# Shaping a minibinder against Mini-ribonuclease 3

A tyrosine projects from a helix of Mini-ribonuclease 3, from a Bacillota bacterium, in a site that also includes acidic side chains, a basic helical face and a serine-rich loop. The binder is a 66-residue, three-helix protein. Every structure here is computed, and every statement about binding comes from a prediction of interface quality rather than an experiment.

Target sequence: MGLLDDENRGVDPSAMAPLVLAYVGDAVFELHVRTLTATEMNGPLKELHRHTVELVRASSQARMAHAIEPILEPDEHDVWRRARNAKSSTHPRSADVLEYRHSTAFEAVLGYLHLCGRTERLQTLLCAALKEANGQDEM

Starting binder: SEERFYNVTRAASHYPQDLDDAKEILQALKDVEAELIAAGNTIMAAIAKGMIAKMEFHINFLKEEQ

In silico complex, binder last:
Amino acid sequence: MGLLDDENRGVDPSAMAPLVLAYVGDAVFELHVRTLTATEMNGPLKELHRHTVELVRASSQARMAHAIEPILEPDEHDVWRRARNAKSSTHPRSADVLEYRHSTAFEAVLGYLHLCGRTERLQTLLCAALKEANGQDEM
Amino acid sequence: SEERFYNVTRAASHYPQDLDDAKEILQALKDVEAELIAAGNTIMAAIAKGMIAKMEFHINFLKEEQ
């Protein structure tokens, strides 16, 4: 039986708390959206911000979460389930609790993949998520 | 304190559409920053300070849309 080298204090993303994974995934997704917005749109900062908000808000992420759920691999499903079931102590009063839970699952999977260094897989899921947000036909 | 940090920063990052919710989240960010400073966690406090600026921008955006 081999032992992992715990002296390196390496972090196993599959063992990280769902809220920490979602914390990372939030930044990953917003960076991606802001990058697309800045490079694909021209306009005043207010219009770029409006477009960013429409994509990153919990209701949009909940729809994206549903779009990618069918293509998740087993380890991603485990992260998703843990994150969706995590008890949230804080959310905006006007927010839909189910949407907030699904947005947490979405972000946790993105954070998980990022921390694993699985860049191509992460990009695949981001593309699938944004197809749903844009209403484009699946191919 | 760290749990509040994660919860509040995520709430802020979703850009609440209700102005009162946004103001409440801004105050929570300020409270968390103060707690982190008192605890000597200067890195997380700096992150909270950056989120405060982002939320202030978003609140101004919401005011102009209304």

In the starting model, the binder's first helix lies across the target's Tyr23 and reaches Tyr100 and Glu107. Its second helix meets the target loop around Pro92, and its third runs along the target's Lys46, His49 and Arg50. Each mutant is built on the running best, initially this design, and compared with it. All changes are in the binder.

## 1. E24T, K54E, E64K

Together, E24T, K54E and E64K are predicted to diminish binding. Thr24 loses the salt bridge that Glu24 made with the target's Arg93. Reversing the charge at 54 gains a bridge to the target's Arg34 but turns attraction to its Glu30 into likely repulsion. Lys64 gives up a marginal contact with the target's Lys46. Poorer charge pairing overall may be responsible, and the starting design stays.

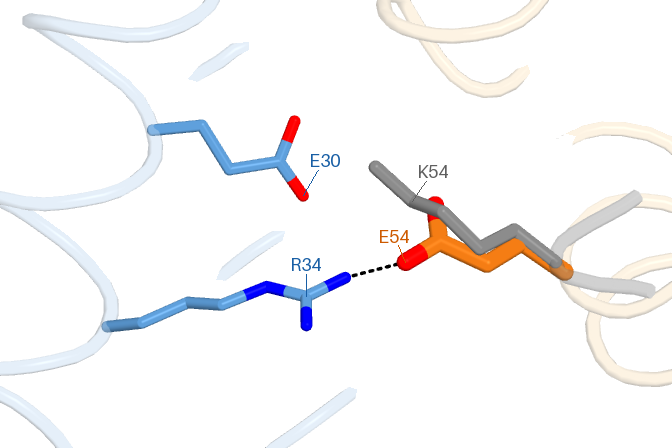
K54E beside the target's Glu30 and Arg34, with the old side chain gray, the new one orange and target residues blue. Each close-up shows one of several predicted models, with close polar atoms joined by dashes; the description keeps to bonds found in a majority of the models.

## 2. T9V, A11M, I47E

The mutant carrying T9V, A11M and I47E is predicted to bind more tightly. The binder's Thr9 and Ile47 only grazed the target's Tyr23. Now Val9 rests against the ring, and Glu47 both touches and hydrogen-bonds to that residue. Met11 keeps alanine's backbone hydrogen bond to the target's Tyr100 while extending to its His91 and Pro92. Fuller coverage of both patches plausibly explains the gain, and all three changes enter the running best.

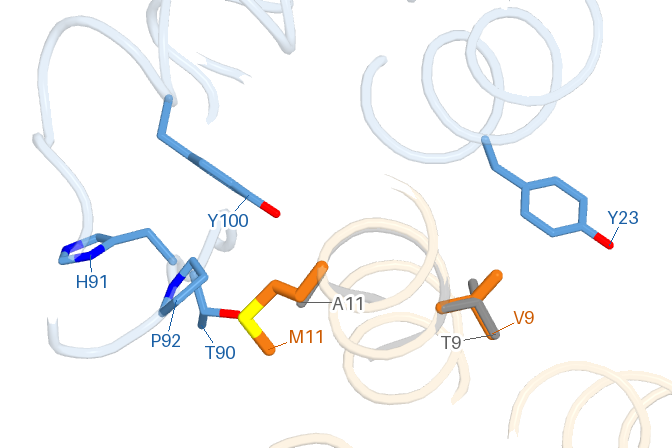
A11M and T9V near the target's Tyr23, His91, Pro92 and Tyr100.

## 3. H14K, Q17R, H58Q

Combining H14K, Q17R and H58Q is expected to hurt. Lys14 retains histidine's contacts with the target's Gln61 and Tyr100 and forms a salt bridge in place of the hydrogen bond to Glu107. Gln58 preserves the hydrogen bond to the target's His49. The clearest liability is Arg17, which brings positive charge close to the target's Arg57, where glutamine was neutral. The changes are dropped.

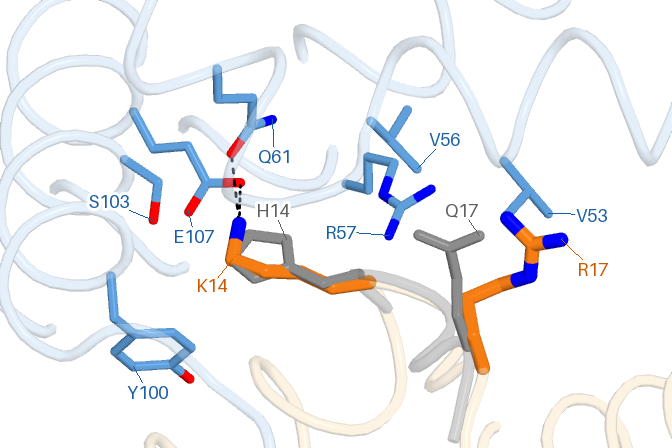
H14K and Q17R with the target's Arg57, Gln61, Tyr100 and Glu107.

## 4. A28M, F61W

With A28M and F61W, predicted binding is essentially unchanged. Neither alanine nor methionine at 28 holds a contact with the target. Trp61 lies against the target's Lys46, His49 and Arg50, as phenylalanine did, and adds a hydrogen bond to the Lys46 backbone. That bond brings no evident net gain here, so the running best stands.

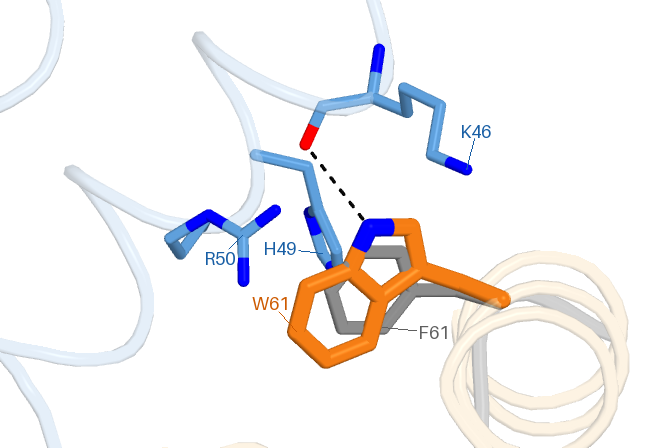
F61W against the target's Lys46, His49 and Arg50.

## 5. N7L, Y15V, D18Y

N7L, Y15V and D18Y are predicted to destabilize the complex severely. Leu7 reaches the target's Leu19 but cannot reproduce asparagine's hydrogen bonds to the backbone of Ser88 and Thr90. Val15 still touches the target's Val53 and Val56, yet loses tyrosine's contact with His49 and its hydrogen bonds to Glu30 and Arg34. Tyr18 lies against the target's Ser94, as aspartate did. The losses at 7 and 15 are the likelier causes, and the mutant is discarded.

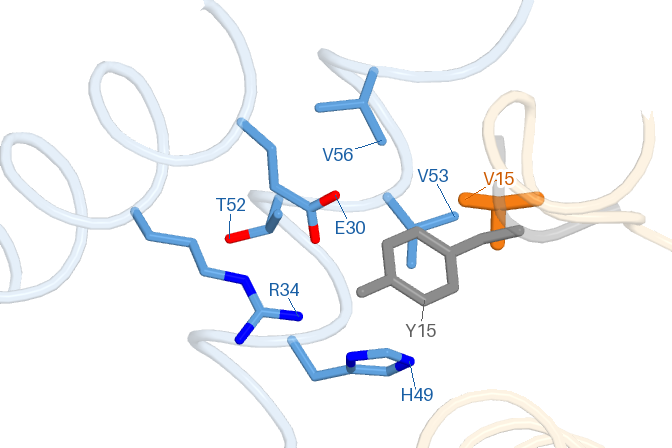
Y15V among the target's Glu30, Arg34, His49, Val53 and Val56.

## 6. E2N, M51K, K63E

The set E2N, M51K and K63E is predicted to boost binding substantially. Met51 had no stable partner, whereas Lys51 forms a salt bridge with the target's Glu30. The binder's Lys54 also regains its bridge to that glutamate, while its Tyr15 lets go of it. Positions 2 and 63 make no lasting contact before or after. Charge pairing at Glu30 is the most visible explanation, though it is not tested alone. This mutant becomes the running best.

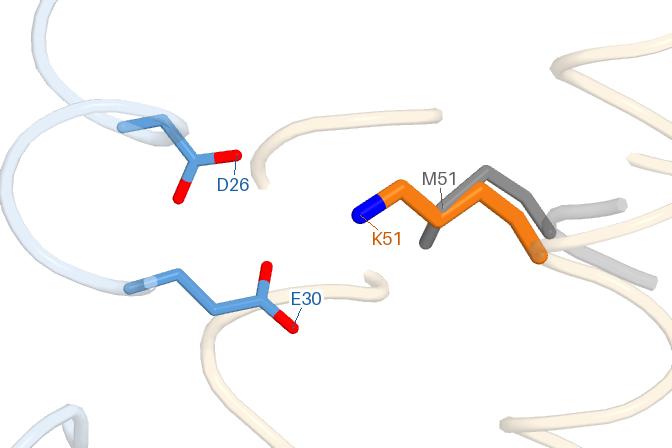
M51K near the target's Asp26 and Glu30.

## 7. E3D, S13K

A mutant with E3D and S13K is predicted to bind much more weakly. The shorter Asp3 loses glutamate's contacts with the target's Leu19 and Ser88. Lys13 replaces serine's hydrogen bond to the target's Asp26 with salt bridges to Asp26 and Glu107 and a hydrogen bond to Gln61. These look favorable, but the binder's Asn7 loses its hold on the target's Leu19, Ser88 and Ser89, suggesting that the first helix shifts. Neither change is kept.

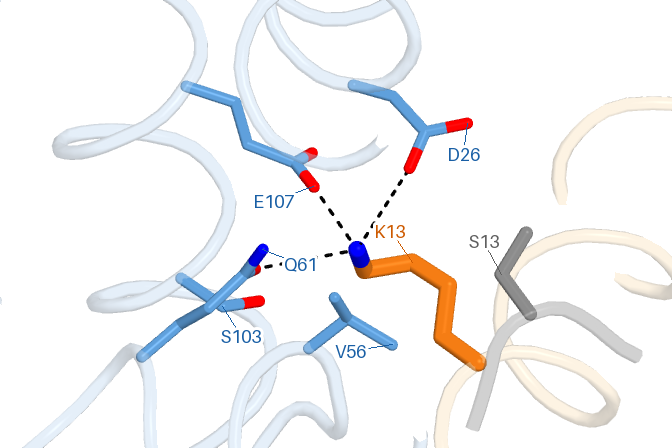
S13K with the target's Asp26, Gln61 and Glu107, the old binder superimposed on the new pose.

## 8. F5I, E64Y

Pairing F5I with E64Y is expected to hurt considerably. Ile5 loses the contact that the phenylalanine ring made with the target's Tyr23. Glu64 forms a salt bridge with the target's Lys46 in the running best, and neutral Tyr64 only brushes that lysine. The binder's Lys51 and Lys54 also separate from the target's Glu30. Aromatic and ionic losses probably combine, and the pair is rejected.

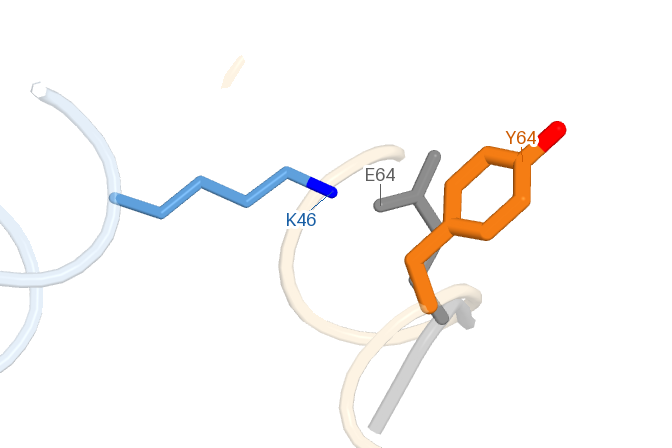
E64Y beside the target's Lys46.

## 9. H14N, Y15L, I25A

H14N, Y15L and I25A are predicted to destabilize the complex. Asn14 keeps a hydrogen bond to the target's Gln61 and finds the Val56 backbone, but loses histidine's links to Tyr100 and Glu107. Leu15 touches the target's Val53 and Val56 without reaching His49, and Ala25 loses isoleucine's contact with the target's Pro92. Each side chain is smaller, so the binder likely fills the site less well. The running best is unchanged.

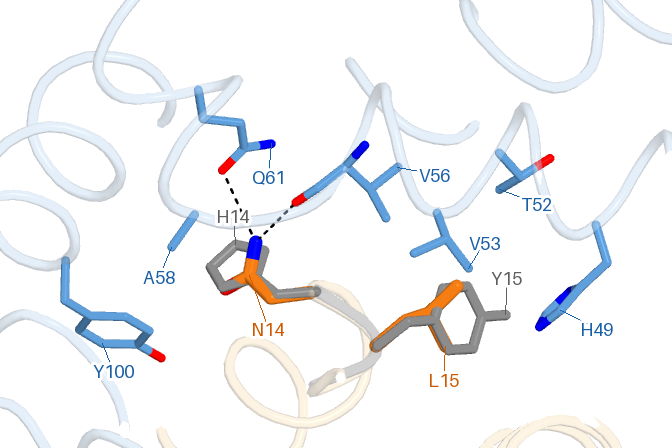
H14N and Y15L near the target's His49, Val53, Val56, Gln61 and Tyr100.

## 10. V9P, E24D, E65Q

Weaker binding is predicted for V9P, E24D and E65Q. Pro9 loses valine's contact with the target's Tyr23, and the binder's Phe5 also leaves that ring, perhaps because proline lacks the backbone NH that a helix relies on. Asp24 maintains the salt bridge to the target's Arg93, but neutral Gln65 gives up the one to its Arg50. None of the three is retained.

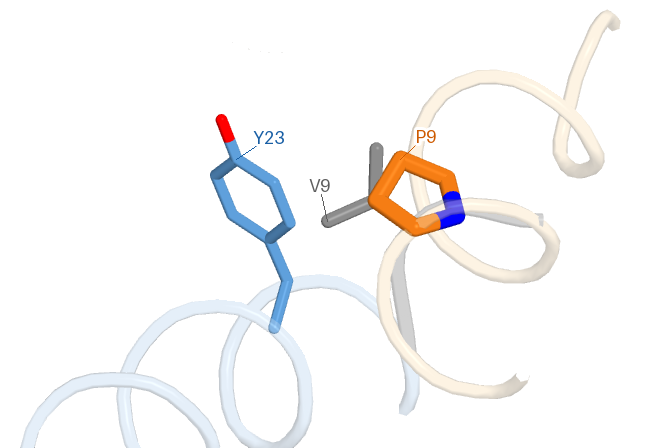
V9P next to the target's Tyr23.

## 11. K54D, F61W

K54D with F61W is predicted to stabilize the complex. Trp61 again keeps phenylalanine's contacts and adds a hydrogen bond to the backbone of the target's Lys46. Asp54 removes a positive charge from near the target's Arg34, but replaces a salt bridge to Glu30 with a like-charge approach, leaving the binder's Lys51 to pair with that residue. The contacts do not fully explain the gain: F61W brought no net benefit in mutant 4, and an acid at 54 was part of the setback in mutant 1. Both changes join the running best.

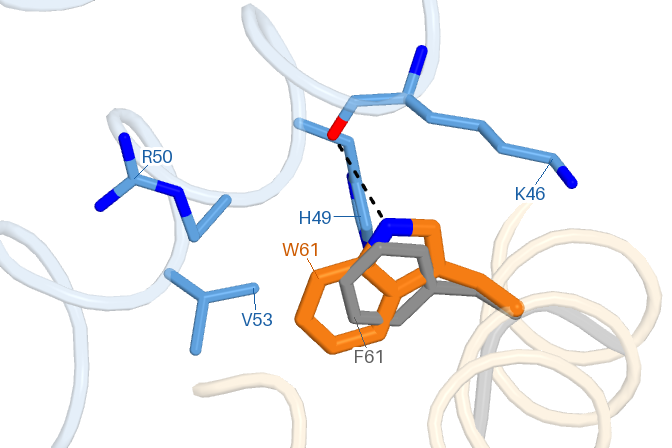
F61W with the target's Lys46, His49, Arg50 and Val53.

## 12. E24Y, F57T, W61S

E24Y, F57T and W61S are predicted to diminish binding sharply. Tyr24 leans on the target's Thr90 and Arg93 but forfeits glutamate's salt bridge. The binder's Phe57 covered the target's Leu45 and His49, and its Trp61 covered Lys46, His49 and Arg50. The small, polar replacements hold none of these. Stripping both rings from the third helix probably accounts for much of the loss, and the mutant is set aside.

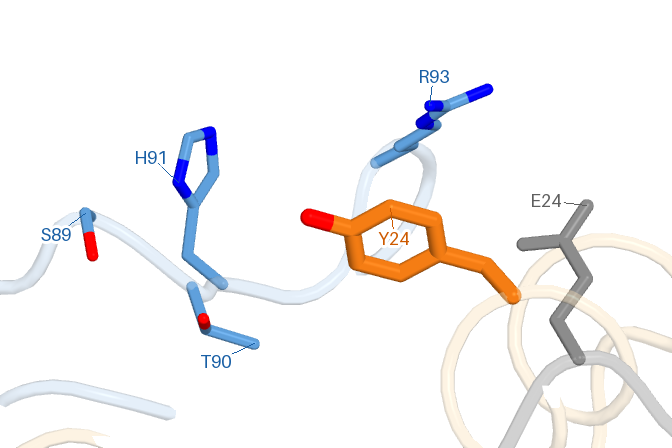
E24Y beside the target's Thr90 and Arg93.

## 13. R10E, Y15I, Q17N

Much weaker binding is predicted with R10E, Y15I and Q17N. The binder's Arg10 stretched past the target's Ala22, Tyr23 and Asp26 and formed a salt bridge with Glu107. Glu10 keeps the hydrogen bond to the target's Thr104 but sets a negative charge near Glu107, a likely penalty. Ile15 touches the target's Val53 and Val56 while losing His49 and Thr52, and position 17 remains peripheral. The running best stays.

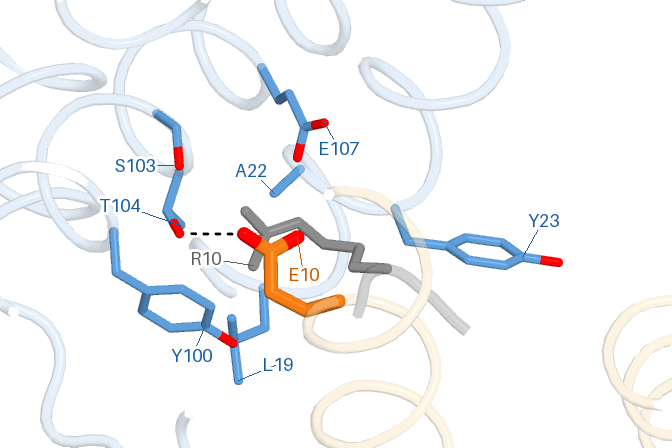
R10E among the target's Ala22, Tyr23, Thr104 and Glu107.

## 14. M11L, H14Y, D18Y

The combination of M11L, H14Y and D18Y is expected to hurt badly. Leu11 preserves methionine's contacts with the target's His91 and Pro92. Tyr14 touches more of the target and hydrogen-bonds to Ser103 and Glu107, but loses histidine's bonds to Gln61 and Tyr100. Tyr18 abandons aspartate's hydrogen bond to the target's Ser94. The binder's Asn7 also loses its backbone bonds to the target loop, so the larger ring at 14 may disturb the fit. These changes are not adopted.

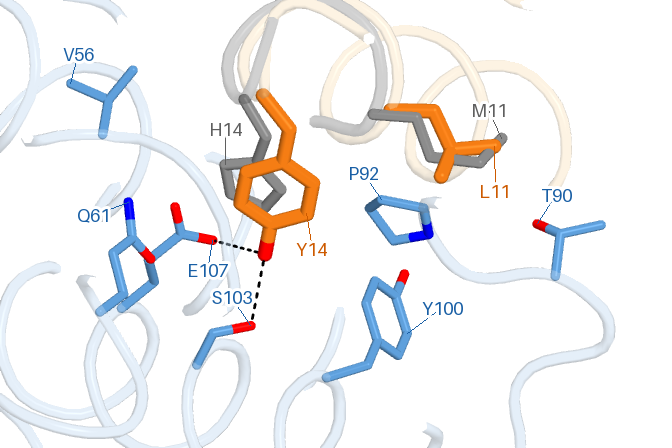
H14Y and M11L near the target's Gln61, Pro92, Tyr100, Ser103 and Glu107.

## 15. M11A, D21E, W61F

M11A, D21E and W61F yield a mutant predicted to bind more weakly. Ala11 no longer reaches the target's His91 and Pro92, and Phe61 cannot donate tryptophan's hydrogen bond to the target's Lys46. Glu21 keeps aspartate's hydrogen bonds to the target's Ser94 and adds one to the Arg93 backbone. That addition apparently fails to offset the two reversions, and the running best holds.

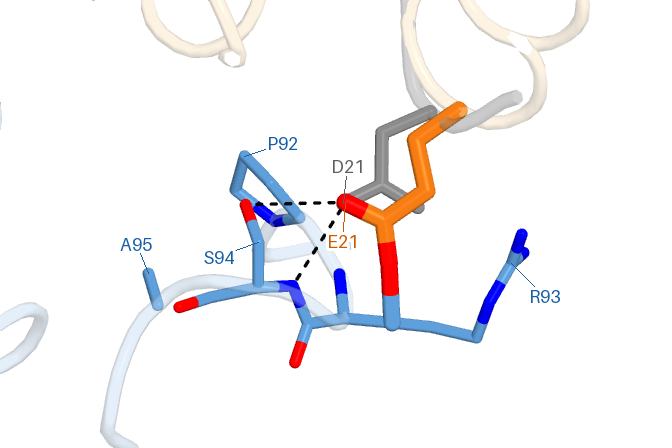
D21E along the target's Pro92, Arg93 and Ser94.

## 16. N7Q, E47R, F57T

N7Q, E47R and F57T are predicted to destabilize the complex greatly. The longer Gln7 hydrogen-bonds to the target's Thr90 but loses asparagine's bonds to the Ser88 and Thr90 backbone. Arg47 only skims the target's Tyr23, where glutamate made a hydrogen bond, and Thr57 again leaves its Leu45 and His49 uncovered. Separate parts of the interface loosen together, so no single cause stands out. The mutant is discarded.

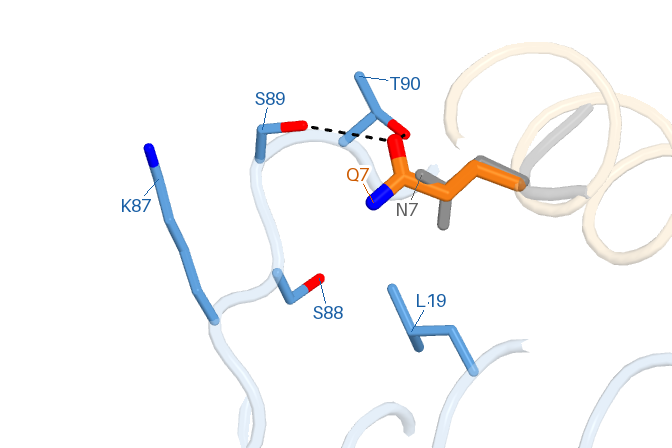
N7Q with the target's Leu19, Ser88, Ser89 and Thr90.

## The final design

Mutant 11 is the overall best. It carries E2N, T9V, A11M, I47E, M51K, K54D, F61W and K63E, has a confidently modelled interface, and is predicted to bind much more tightly than the start.

Final binder: SNERFYNVVRMASHYPQDLDDAKEILQALKDVEAELIAAGNTIMAAEAKGKIADMEFHINWLEEEQ

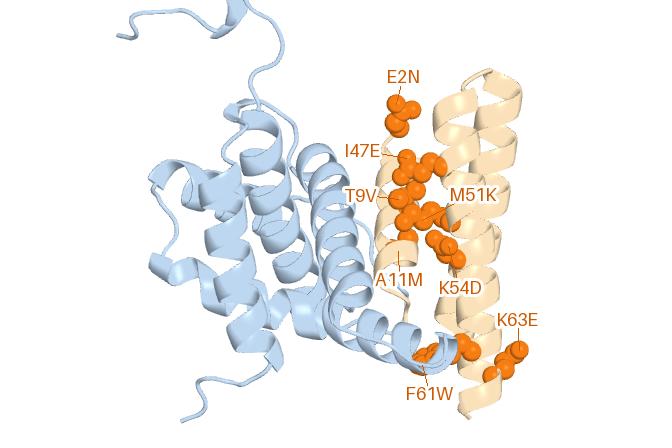
The final complex, with the target pale blue, the binder pale orange and side chains that differ from the start as orange spheres.

## What the target favors

Because changes were tested in groups, the preferences at single positions are inferences. The predictions favor surrounding the target's Tyr23 with aromatic rings at binder positions 5 and 6, a small hydrophobic residue at 9 and a hydrogen-bonding glutamate at 47. The target's acidic residues suit the binder's Arg10 and His14 at Glu107, Ser13 at Asp26 and Lys51 at Glu30.

The target loop from Ser88 to Ser94 favors short polar side chains at binder positions 7, 18 and 21, hydrophobic ones at 11 and 25, and an acid at 24 facing Arg93. Around the target's His49, the models prefer large rings at binder positions 15, 57 and 61, with acids at 64 and 65 toward the target's Lys46 and Arg50.

The predictions argue against shrinking those rings, replacing the binder's Asn7 or His14, putting proline in the first helix, or placing like charges near the target's Glu107 or Arg57. They also disfavor new salt bridges or added bulk that come at the cost of the first helix's hold on the target loop.